The target is the MmyB-like transcription regulator ligand binding domain-containing protein from Kineococcus.

Target sequence: MSDPLEDLARALHEVPAVVHDAYLDVLASNDLARRLTAAFEPGTNIARFTFLNPVVPRSTTTWDQVARTIAGALRAASPARLDDPAFRALVGELAAHSDDFNRAWAAAESQPPTAGFQMDHPVVGPLHLTWVELVVPDSRSGRVLTVWRPDDATTAQRLHALRTARPFP

Starting nanobody, numbered sequentially: QVQLAESGGGLVQPGGSLRLSCSASGGTDNIYEMGWYRQAPGKQRELVASITMVGPVVTNYADSVKGRFTISRDNVEKRVYLEMNNLKPEDTAVYYCNAIKGWYRYWGQGTQVTVSS

Backbone model:
């Protein structure tokens, strides 16, 4: 039986949709999310992808916001996960290899902002997106459905073009 | 931007071997990961093998190819290779080189591998 959030993500077609856990491991994503970025492919850890991929900071016009959002999500999860060796290994790896992660983690924000994500997509051009999290109340899993709302009509049209484009040869 | 060219595909008998090669051009600095996917007719494209290009070298393999396929890279020539041994008919597919740079995965045109008994 599939997770209701994963079913919902697969049923959403017009916005990128990603289900991830508290560790930011992608569990499921819709086709549009996978077309948008490799970061949203199932099995990818969004934090590891973002902070350990050296081109991402240089190619992200909203880098400080993205970095704080991702590090903040892990930091907000940490009180419930301090005894989990997998959580400690992830944070330790990020801290050892990313100064950007250390700065964003140390910023001491109590909640990550709902921030824009801007990227120059190589197929459809510039996209201006806003991250929106949907959670199930009282869920012990820490699973989150995140959708990426287009900020303007141009971005919505570009997402539509990406959704209808031939996937690749 | 990043352009990928595959070579080395062909027809081979079951149990045989092939070596695929992929060259990257057009802004190849700071490629994060390279690898191979494959797509058989009527099926979804699937991961075959991947190798990190920055930081510690980490490889991943699909379960169906573990022990038979080996991914490697040549940093001087900016190439990746897939050594395919003990090939089976179910390995028949178009094999696509791919590379992650920034947020996006770029794809080659593909090379056909046919394993026919």
């Amino acid at each position: 039986m599939s997770d209701p959030l994963e079913d919902l993500a697969r049923a959403l077609h017009e916005v990128p949709a990603v289900v991830h856990d508290a560790y930011l491991d992608v569990l499921a994503s819709n086709d549009l999310a996978r077309r948008l970025t490799a970061a949203f492919e199932p099995g990818t850890n969004i934090a590891r992808f973002t902070f350990l991929n050296p081109v991402v900071p240089r190619s992200t016009t909203t880098w400080d916001q993205v970095a704080r959002t991702i590090a903040g999500a892990l930091r907000a999860a940490s009180p419930a996960r301090l005894d989990d060796p997998a959580f400690r290994a992830l944070v330790g790896e990020l801290a050892a290899h990313s100064d950007d992660f250390n700065r964003a983690w140390a910023a001491a924000e109590s909640q990550p902002p709902t921030a824009g994500f801007q990227m120059d997509h190589p197929v459809v051009g510039p996209l201006h997106l806003t991250w929106v999290e949907l959670v199930v109340p009282d869920s012990r899993s820490g699973r989150v459905l995140t959708v990426w709302r287009p900020d303007d009509a141009t971005t919505a049209q570009r997402l539509h073009a990406l959704r209808t484009a031939r996937p690749f040869p | 931007q990043v352009q990928l060219a595959e070579s080395g595909g062909g027809l081979v008998q079951p149990g045989g071997s092939l070596r695929l090669s992929c060259s990257a051009s057009g802004g190849t600095d700071n490629i994060y990961e390279m690898g191979w996917y494959r797509q058989a007719p009527g099926k979804q494209r699937e991961l075959v093998a991947s190798i990190t290009m920055v930081g510690p070298v980490v490889t991943n393999y699909a379960d169906s190819v573990k022990g038979r396929f080996t991914i490697s890279r040549d940093n001087v020539e900016k190439r990746v290779y897939l050594e395919m041994n003990n090939l089976k008919p179910e390995d028949t597919a178009v094999y696509y080189c791919n590379a992650i740079k920034g947020w996006y995965r770029y794809w080659g045109q593909g090379t056909q591998v046919t394993v026919s008994s």

All structures and binding outcomes here are computed, not measured.

## Mutant 1: Tyr32Trp

With Tyr32Trp, predicted engagement of the target intensifies. In CDR1, tyrosine rests against target Leu52 and Asn53. Tryptophan keeps both contacts and also reaches target Phe49, so its larger ring probably covers this hydrophobic helical patch more fully. This mutant becomes the parent, the design on which further substitutions are made.

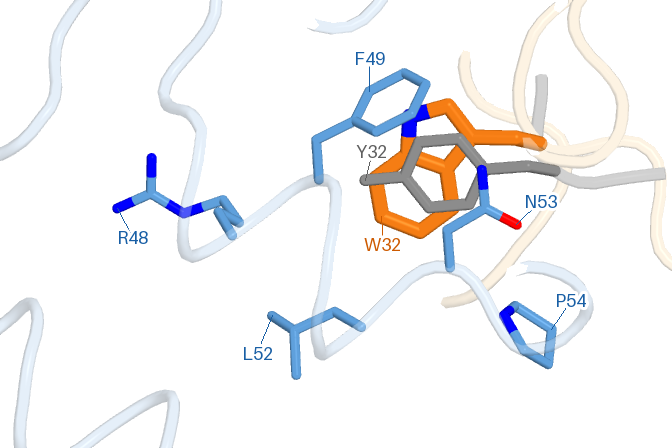
Tyr32Trp, with the old side chain gray, the new one orange, and target residues including Phe49, Leu52 and Asn53 blue. Here and below, any dashes link polar atoms that lie close in one sampled model; the text goes by what most predictions agree on, which may be fewer bonds.

## Mutant 2: Trp32Ile and Ile100Trp

The Trp32Ile/Ile100Trp mutant is predicted to bind far less strongly than the parent. Both original residues touch target Phe49, and Ile100, in CDR3, also meets target Ala38. No reliable pose emerges. Shrinking one side chain while enlarging the other may spoil their shared fit.

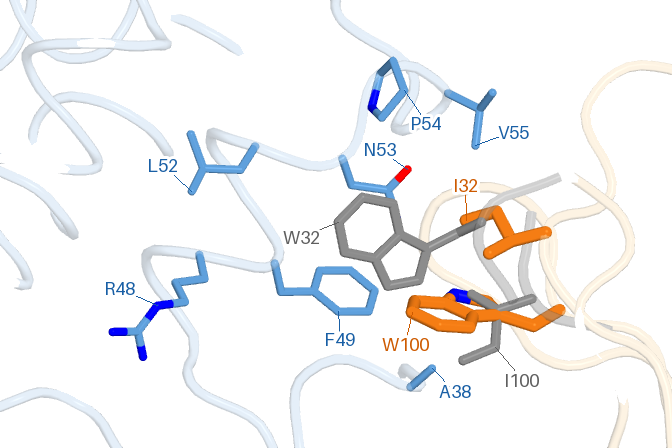
Trp32Ile and Ile100Trp with target Ala38, Phe49 and Leu52.

## Mutant 3: Tyr104Trp and Arg105Gln

Set against the parent, Tyr104Trp/Arg105Gln binds much more weakly in the model. In CDR3, Trp104 spreads onto target Leu36 and Met119 but loses tyrosine's hydrogen bond to the target Asp120 backbone. Gln105 replaces a salt bridge to target Glu41 with a hydrogen bond. Binder Arg45 now pairs with that glutamate but approaches target Arg34, and repulsion between the arginines may add to the cost.

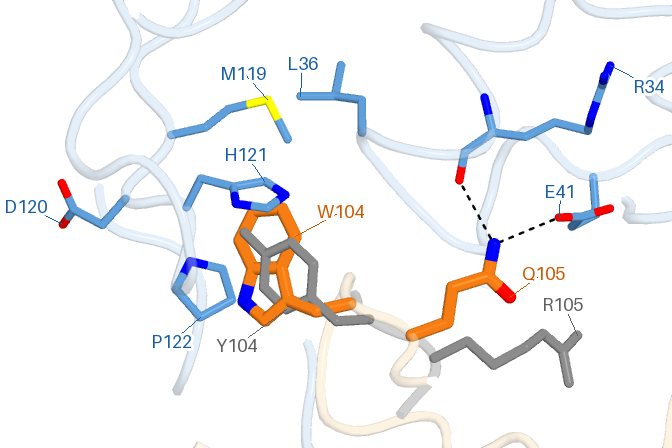
Tyr104Trp and Arg105Gln with target Arg34, Leu36, Glu41 and Asp120.

## Mutant 4: Asn30Tyr and Tyr104Phe

With Asn30Tyr and Tyr104Phe, the predicted grip is about the same, and the parent stays. Tyr30, in CDR1, keeps target Pro54 and adds Val55. Phe104 lacks the hydroxyl for bonding to target Asp120 but lies against target Met119, His121 and Pro122. That bond may be dispensable, or the added packing may offset its loss.

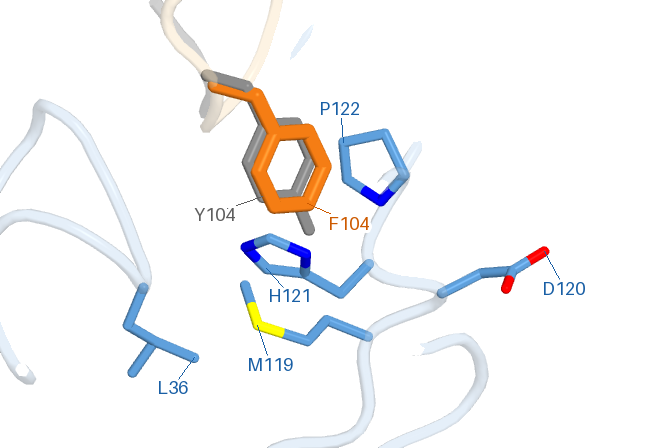
Tyr104Phe with target Met119, Asp120, His121 and Pro122.

## Mutant 5: Ile100Thr and Trp103Gln

Ile100Thr with Trp103Gln makes for a far worse predicted binder. The parent's Trp103, in CDR3, nestles among target residues including Thr37, Phe49 and Val56 and hydrogen-bonds to target Thr60, while Ile100 covers target Ala38 and Phe49. The mutant cannot be placed confidently. Two polar replacements plausibly strip the interface of its hydrophobic center.

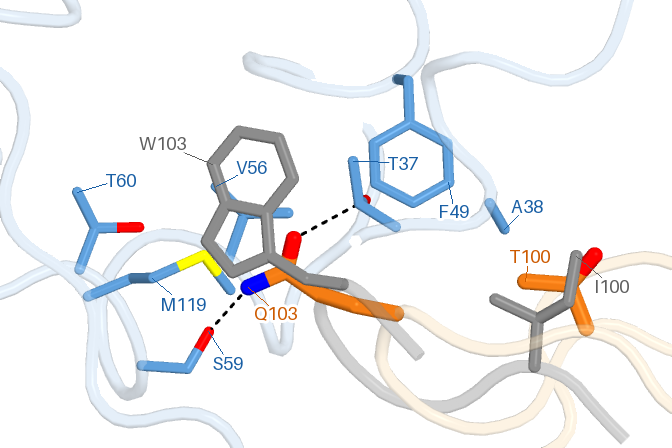
Ile100Thr and Trp103Gln with target Ala38, Phe49, Val56 and Thr60.

## Mutant 6: Asn30Gln and Trp103Thr

Modelled engagement by the Asn30Gln/Trp103Thr mutant wanes. Thr103 preserves the backbone hydrogen bond with target Ala38 and still touches Phe49, but loses tryptophan's other contacts. Gln30 leaves target Pro54 and only grazes Arg58, and the binder shifts. An underfilled site at binder position 103 is a likely cause, though neither substitution is tested alone.

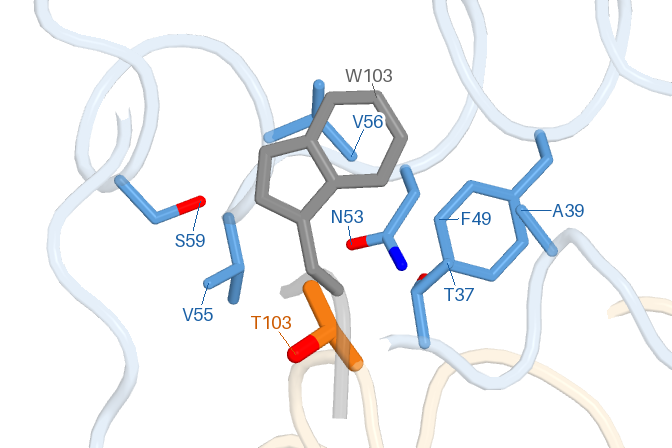
Trp103Thr with target Thr37, Phe49 and Val56.

## Mutant 7: Asn30Tyr and Tyr104Met

The Asn30Tyr/Tyr104Met mutant is expected to bind about as strongly as the parent, which is retained. Met104 gives up target Asp120 and His121 to lie on Pro122 and Val123, while Tyr30 merely brushes target Arg58. The binder shifts, bringing its framework Tyr37 to target Glu41 and Pro42. Gains and losses appear to cancel.

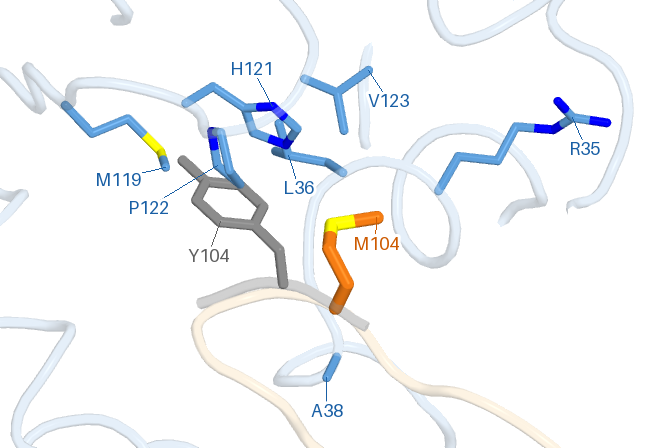
Tyr104Met with target His121, Pro122 and Val123.

## Mutant 8: Ile100Ser and Gly102Leu

Compared with the parent, Ile100Ser/Gly102Leu has far weaker predicted binding. Serine removes hydrophobic bulk that covered target Ala38 and Phe49. Leucine adds bulk where the CDR3 backbone hydrogen-bonds to target Asn53. Either could disturb the loop, but there is no dependable pose to inspect.

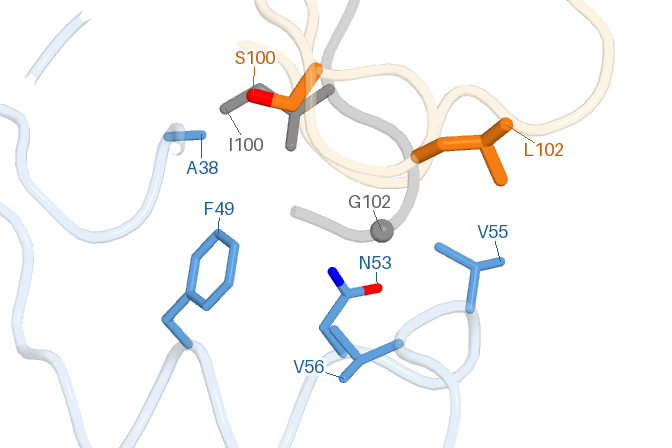
Ile100Ser and Gly102Leu with target Ala38, Phe49 and Asn53.

## Mutant 9: Asn30Gly and Tyr104Leu

With Asn30Gly and Tyr104Leu, the binder is predicted to grip better. Gly30 lets go of target Pro54, and Leu104 keeps only target Pro122. The binder settles differently: its Tyr37 meets target Glu41 and hydrogen-bonds to the target Pro42 backbone, and its Leu47 reaches target Gly43.

These framework contacts may help, but they also appear in mutants 6 and 7, so they cannot fully explain the gain. Both substitutions pass into the new parent.

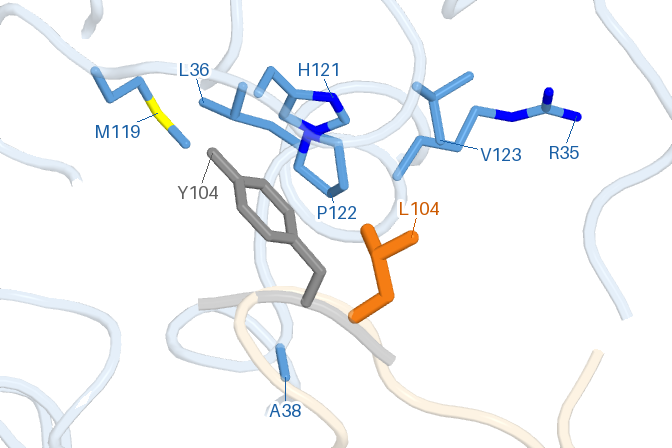
Tyr104Leu with target Met119, His121 and Pro122.

## Mutant 10: Gly102Ser and Leu104Gly

Gly102Ser with Leu104Gly makes for a worse binder in the model. Ser102 maintains the backbone hydrogen bond to target Asn53, whereas Gly104 loses target Pro122 and scarcely reaches Ala38 and Phe168. Lost packing against the proline ring is a plausible cause, although serine could also strain the loop.

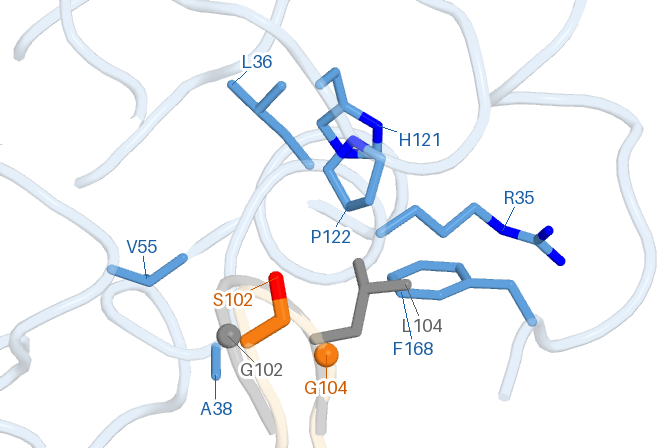
Gly102Ser and Leu104Gly with target Ala38, Val55, Pro122 and Phe168.

## Mutant 11: Thr52Ile and Gly55Lys

With Thr52Ile and Gly55Lys, computed engagement strengthens. Neither CDR2 position has a stable target contact in the parent. Binder Ile52 now leans on target Leu52, which binder Trp32 also touches, while Lys55 finds no lasting partner. Extending the hydrophobic patch is the simplest reading, but the credit belongs to the pair, and both enter the parent.

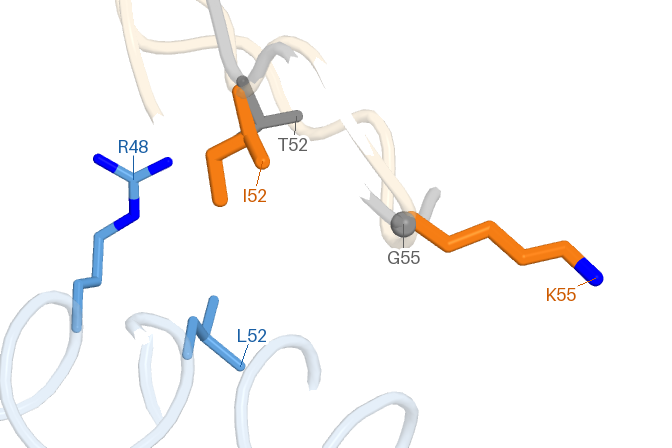
Thr52Ile and Gly55Lys with target Arg48 and Leu52.

## Mutant 12: Trp32Ile and Leu104His

The Trp32Ile/Leu104His mutant is predicted to bind much less strongly than the parent. Ile32 retains only target Asn53, losing Phe49, Leu52 and the ring nitrogen's hydrogen bond to the target Leu52 backbone. His104 trades target Pro122 for Phe168. Both mutants containing Trp32Ile fare very poorly, suggesting that the large ring matters, though each carries a second change.

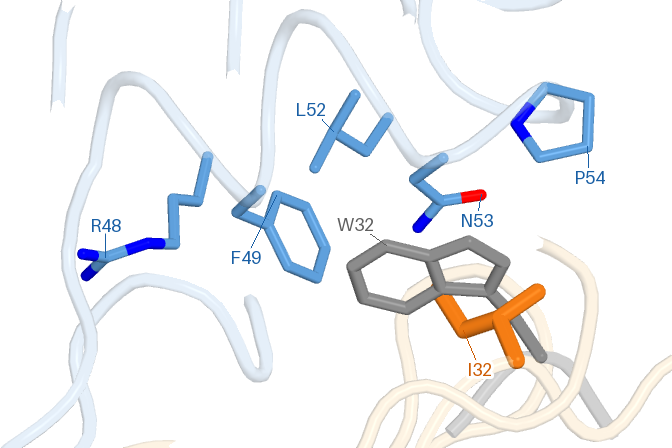
Trp32Ile with target Phe49, Leu52 and Asn53.

## Mutant 13: Pro56Leu and Leu104Glu

Relative to the parent, Pro56Leu/Leu104Glu has weaker modelled binding. The contacts do not explain it: binder position 56, in CDR2, still touches target His97, and position 104 still touches target Pro122. A charge against a nonpolar ring could be costly, as could losing proline's rigidity in CDR2.

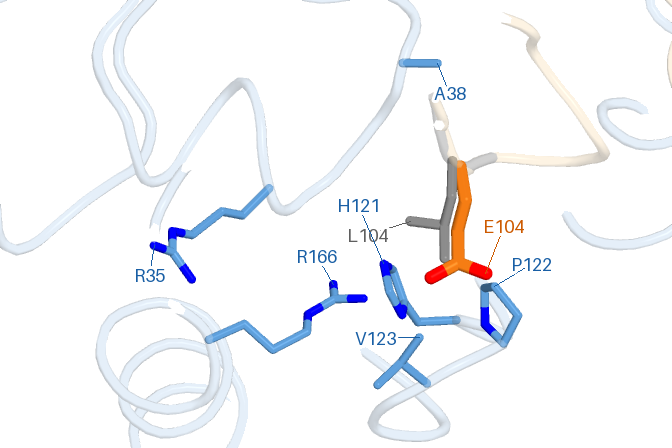
Leu104Glu with target His121, Pro122 and Val123.

## Mutant 14: Trp103Phe

With Trp103Phe, the expected grip is about the same, and the parent keeps tryptophan. Phenylalanine holds most of the same target surface, including Phe49, Val55, Val56 and Met119, along with the backbone bond to target Ala38. It loses target Phe117 and the hydrogen bond to target Ser59. Aromatic filling thus seems more important than that side-chain bond.

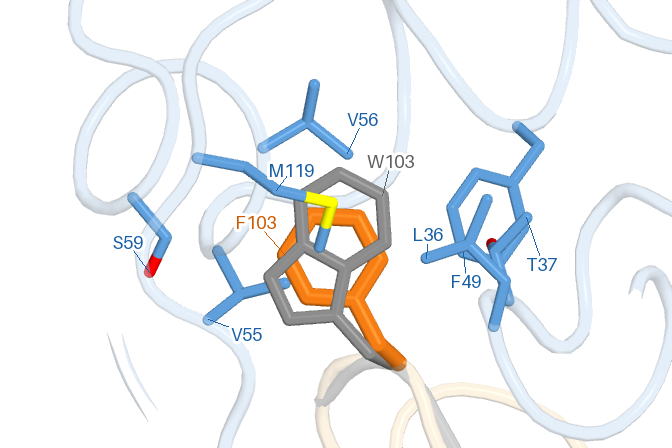
Trp103Phe with target Phe49, Val56, Ser59 and Met119.

## Mutant 15: Leu104Ile

Leu104Ile makes for an essentially unchanged binder in the prediction and is not adopted. Both isomers rest on target Pro122, suggesting that this loop contact tolerates a change in branching when size and hydrophobicity are preserved.

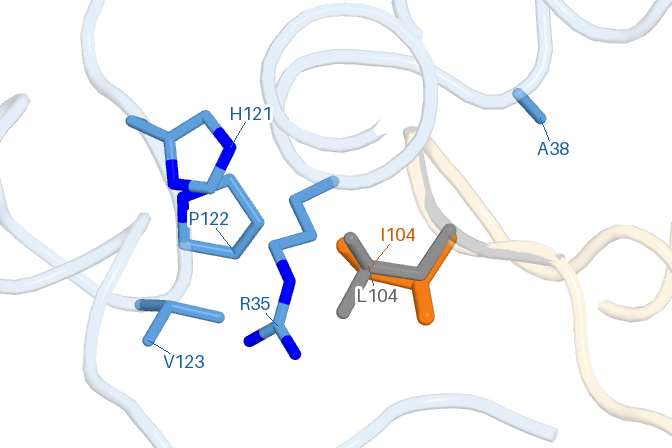
Leu104Ile with target His121, Pro122 and Val123.

## Mutant 16: Arg105Met

Predicted engagement by the Arg105Met mutant holds about steady, and the parent keeps arginine. Methionine loses hydrogen bonds to target Thr44 and the Ala38 backbone but still lies along target Ala38 and Glu41. In this pose, arginine's long stalk may matter more than its charged tip.

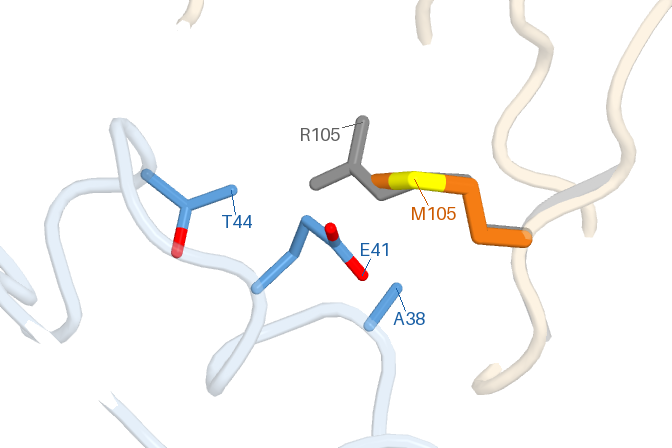
Arg105Met with target Ala38, Glu41 and Thr44.

## Mutant 17: Arg105Pro

The Arg105Pro mutant is expected to bind less strongly than the parent. Proline loses the same hydrogen bonds as methionine, but also the packing against target Glu41. Binder Ile100 leaves target Phe49, and binder Tyr37 loses its bond to target Pro42. The short, rigid ring probably both covers less surface and distorts CDR3.

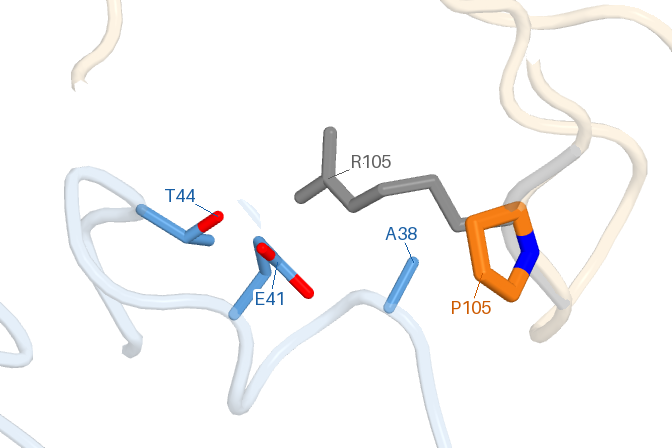
Arg105Pro with target Ala38, Glu41 and Thr44.

## Mutant 18: Gly102Leu and Arg105Met

Beside the parent, Gly102Leu/Arg105Met shows weaker computed binding. Arg105Met alone changes little, which points to Gly102Leu. Leucine keeps the backbone bond to target Asn53 and even adds target Val55, yet binder Ile100 loses target Phe49. A side chain here may unsettle the loop, costing more than its new contact returns.

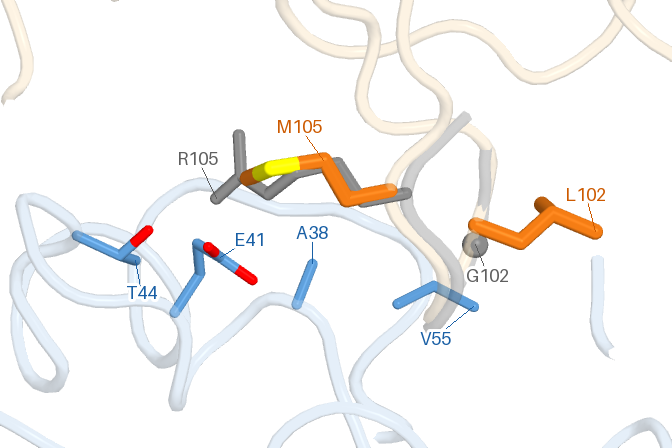
Gly102Leu and Arg105Met with target Ala38, Glu41, Thr44 and Val55.

## What the target favors

The best design is mutant 11, which carries Asn30Gly, Tyr32Trp, Thr52Ile, Gly55Lys and Tyr104Leu and is predicted to bind far better than the starting nanobody.

Final sequence: QVQLAESGGGLVQPGGSLRLSCSASGGTDGIWEMGWYRQAPGKQRELVASIIMVKPVVTNYADSVKGRFTISRDNVEKRVYLEMNNLKPEDTAVYYCNAIKGWLRYWGQGTQVTVSS

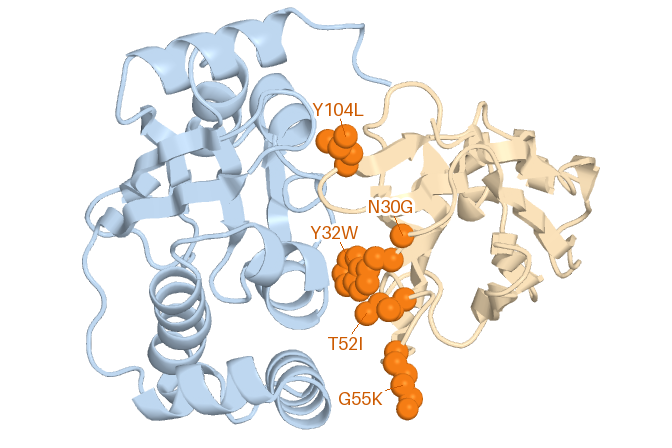
The final complex, with the target pale blue, the binder pale orange and side chains that differ from the start as orange spheres.

The predictions favor hydrophobic coverage around target Phe49 and Leu52. On the binder, that means tryptophan at 32, isoleucine at 100 and an aromatic ring at 103, either tryptophan or phenylalanine. Binder Ile52, introduced together with Lys55, extends this patch. Backbone hydrogen bonds tie binder Gly102 to target Asn53 and binder Trp103 to target Ala38. Around this center, binder Tyr37 and Arg45 engage target Glu41, and binder Glu33 forms a salt bridge with target Arg48.

The models also favor glycine at binder position 102, leucine or isoleucine at 104 (both tested alongside Gly30), and a long side chain at 105, which need not be charged. They argue most directly against leucine at 102 and proline at 105. On the less certain evidence of paired substitutions, they also disfavor isoleucine at 32, tryptophan or small polar residues at 100, threonine or glutamine at 103, and glycine, glutamate, histidine or tryptophan at 104.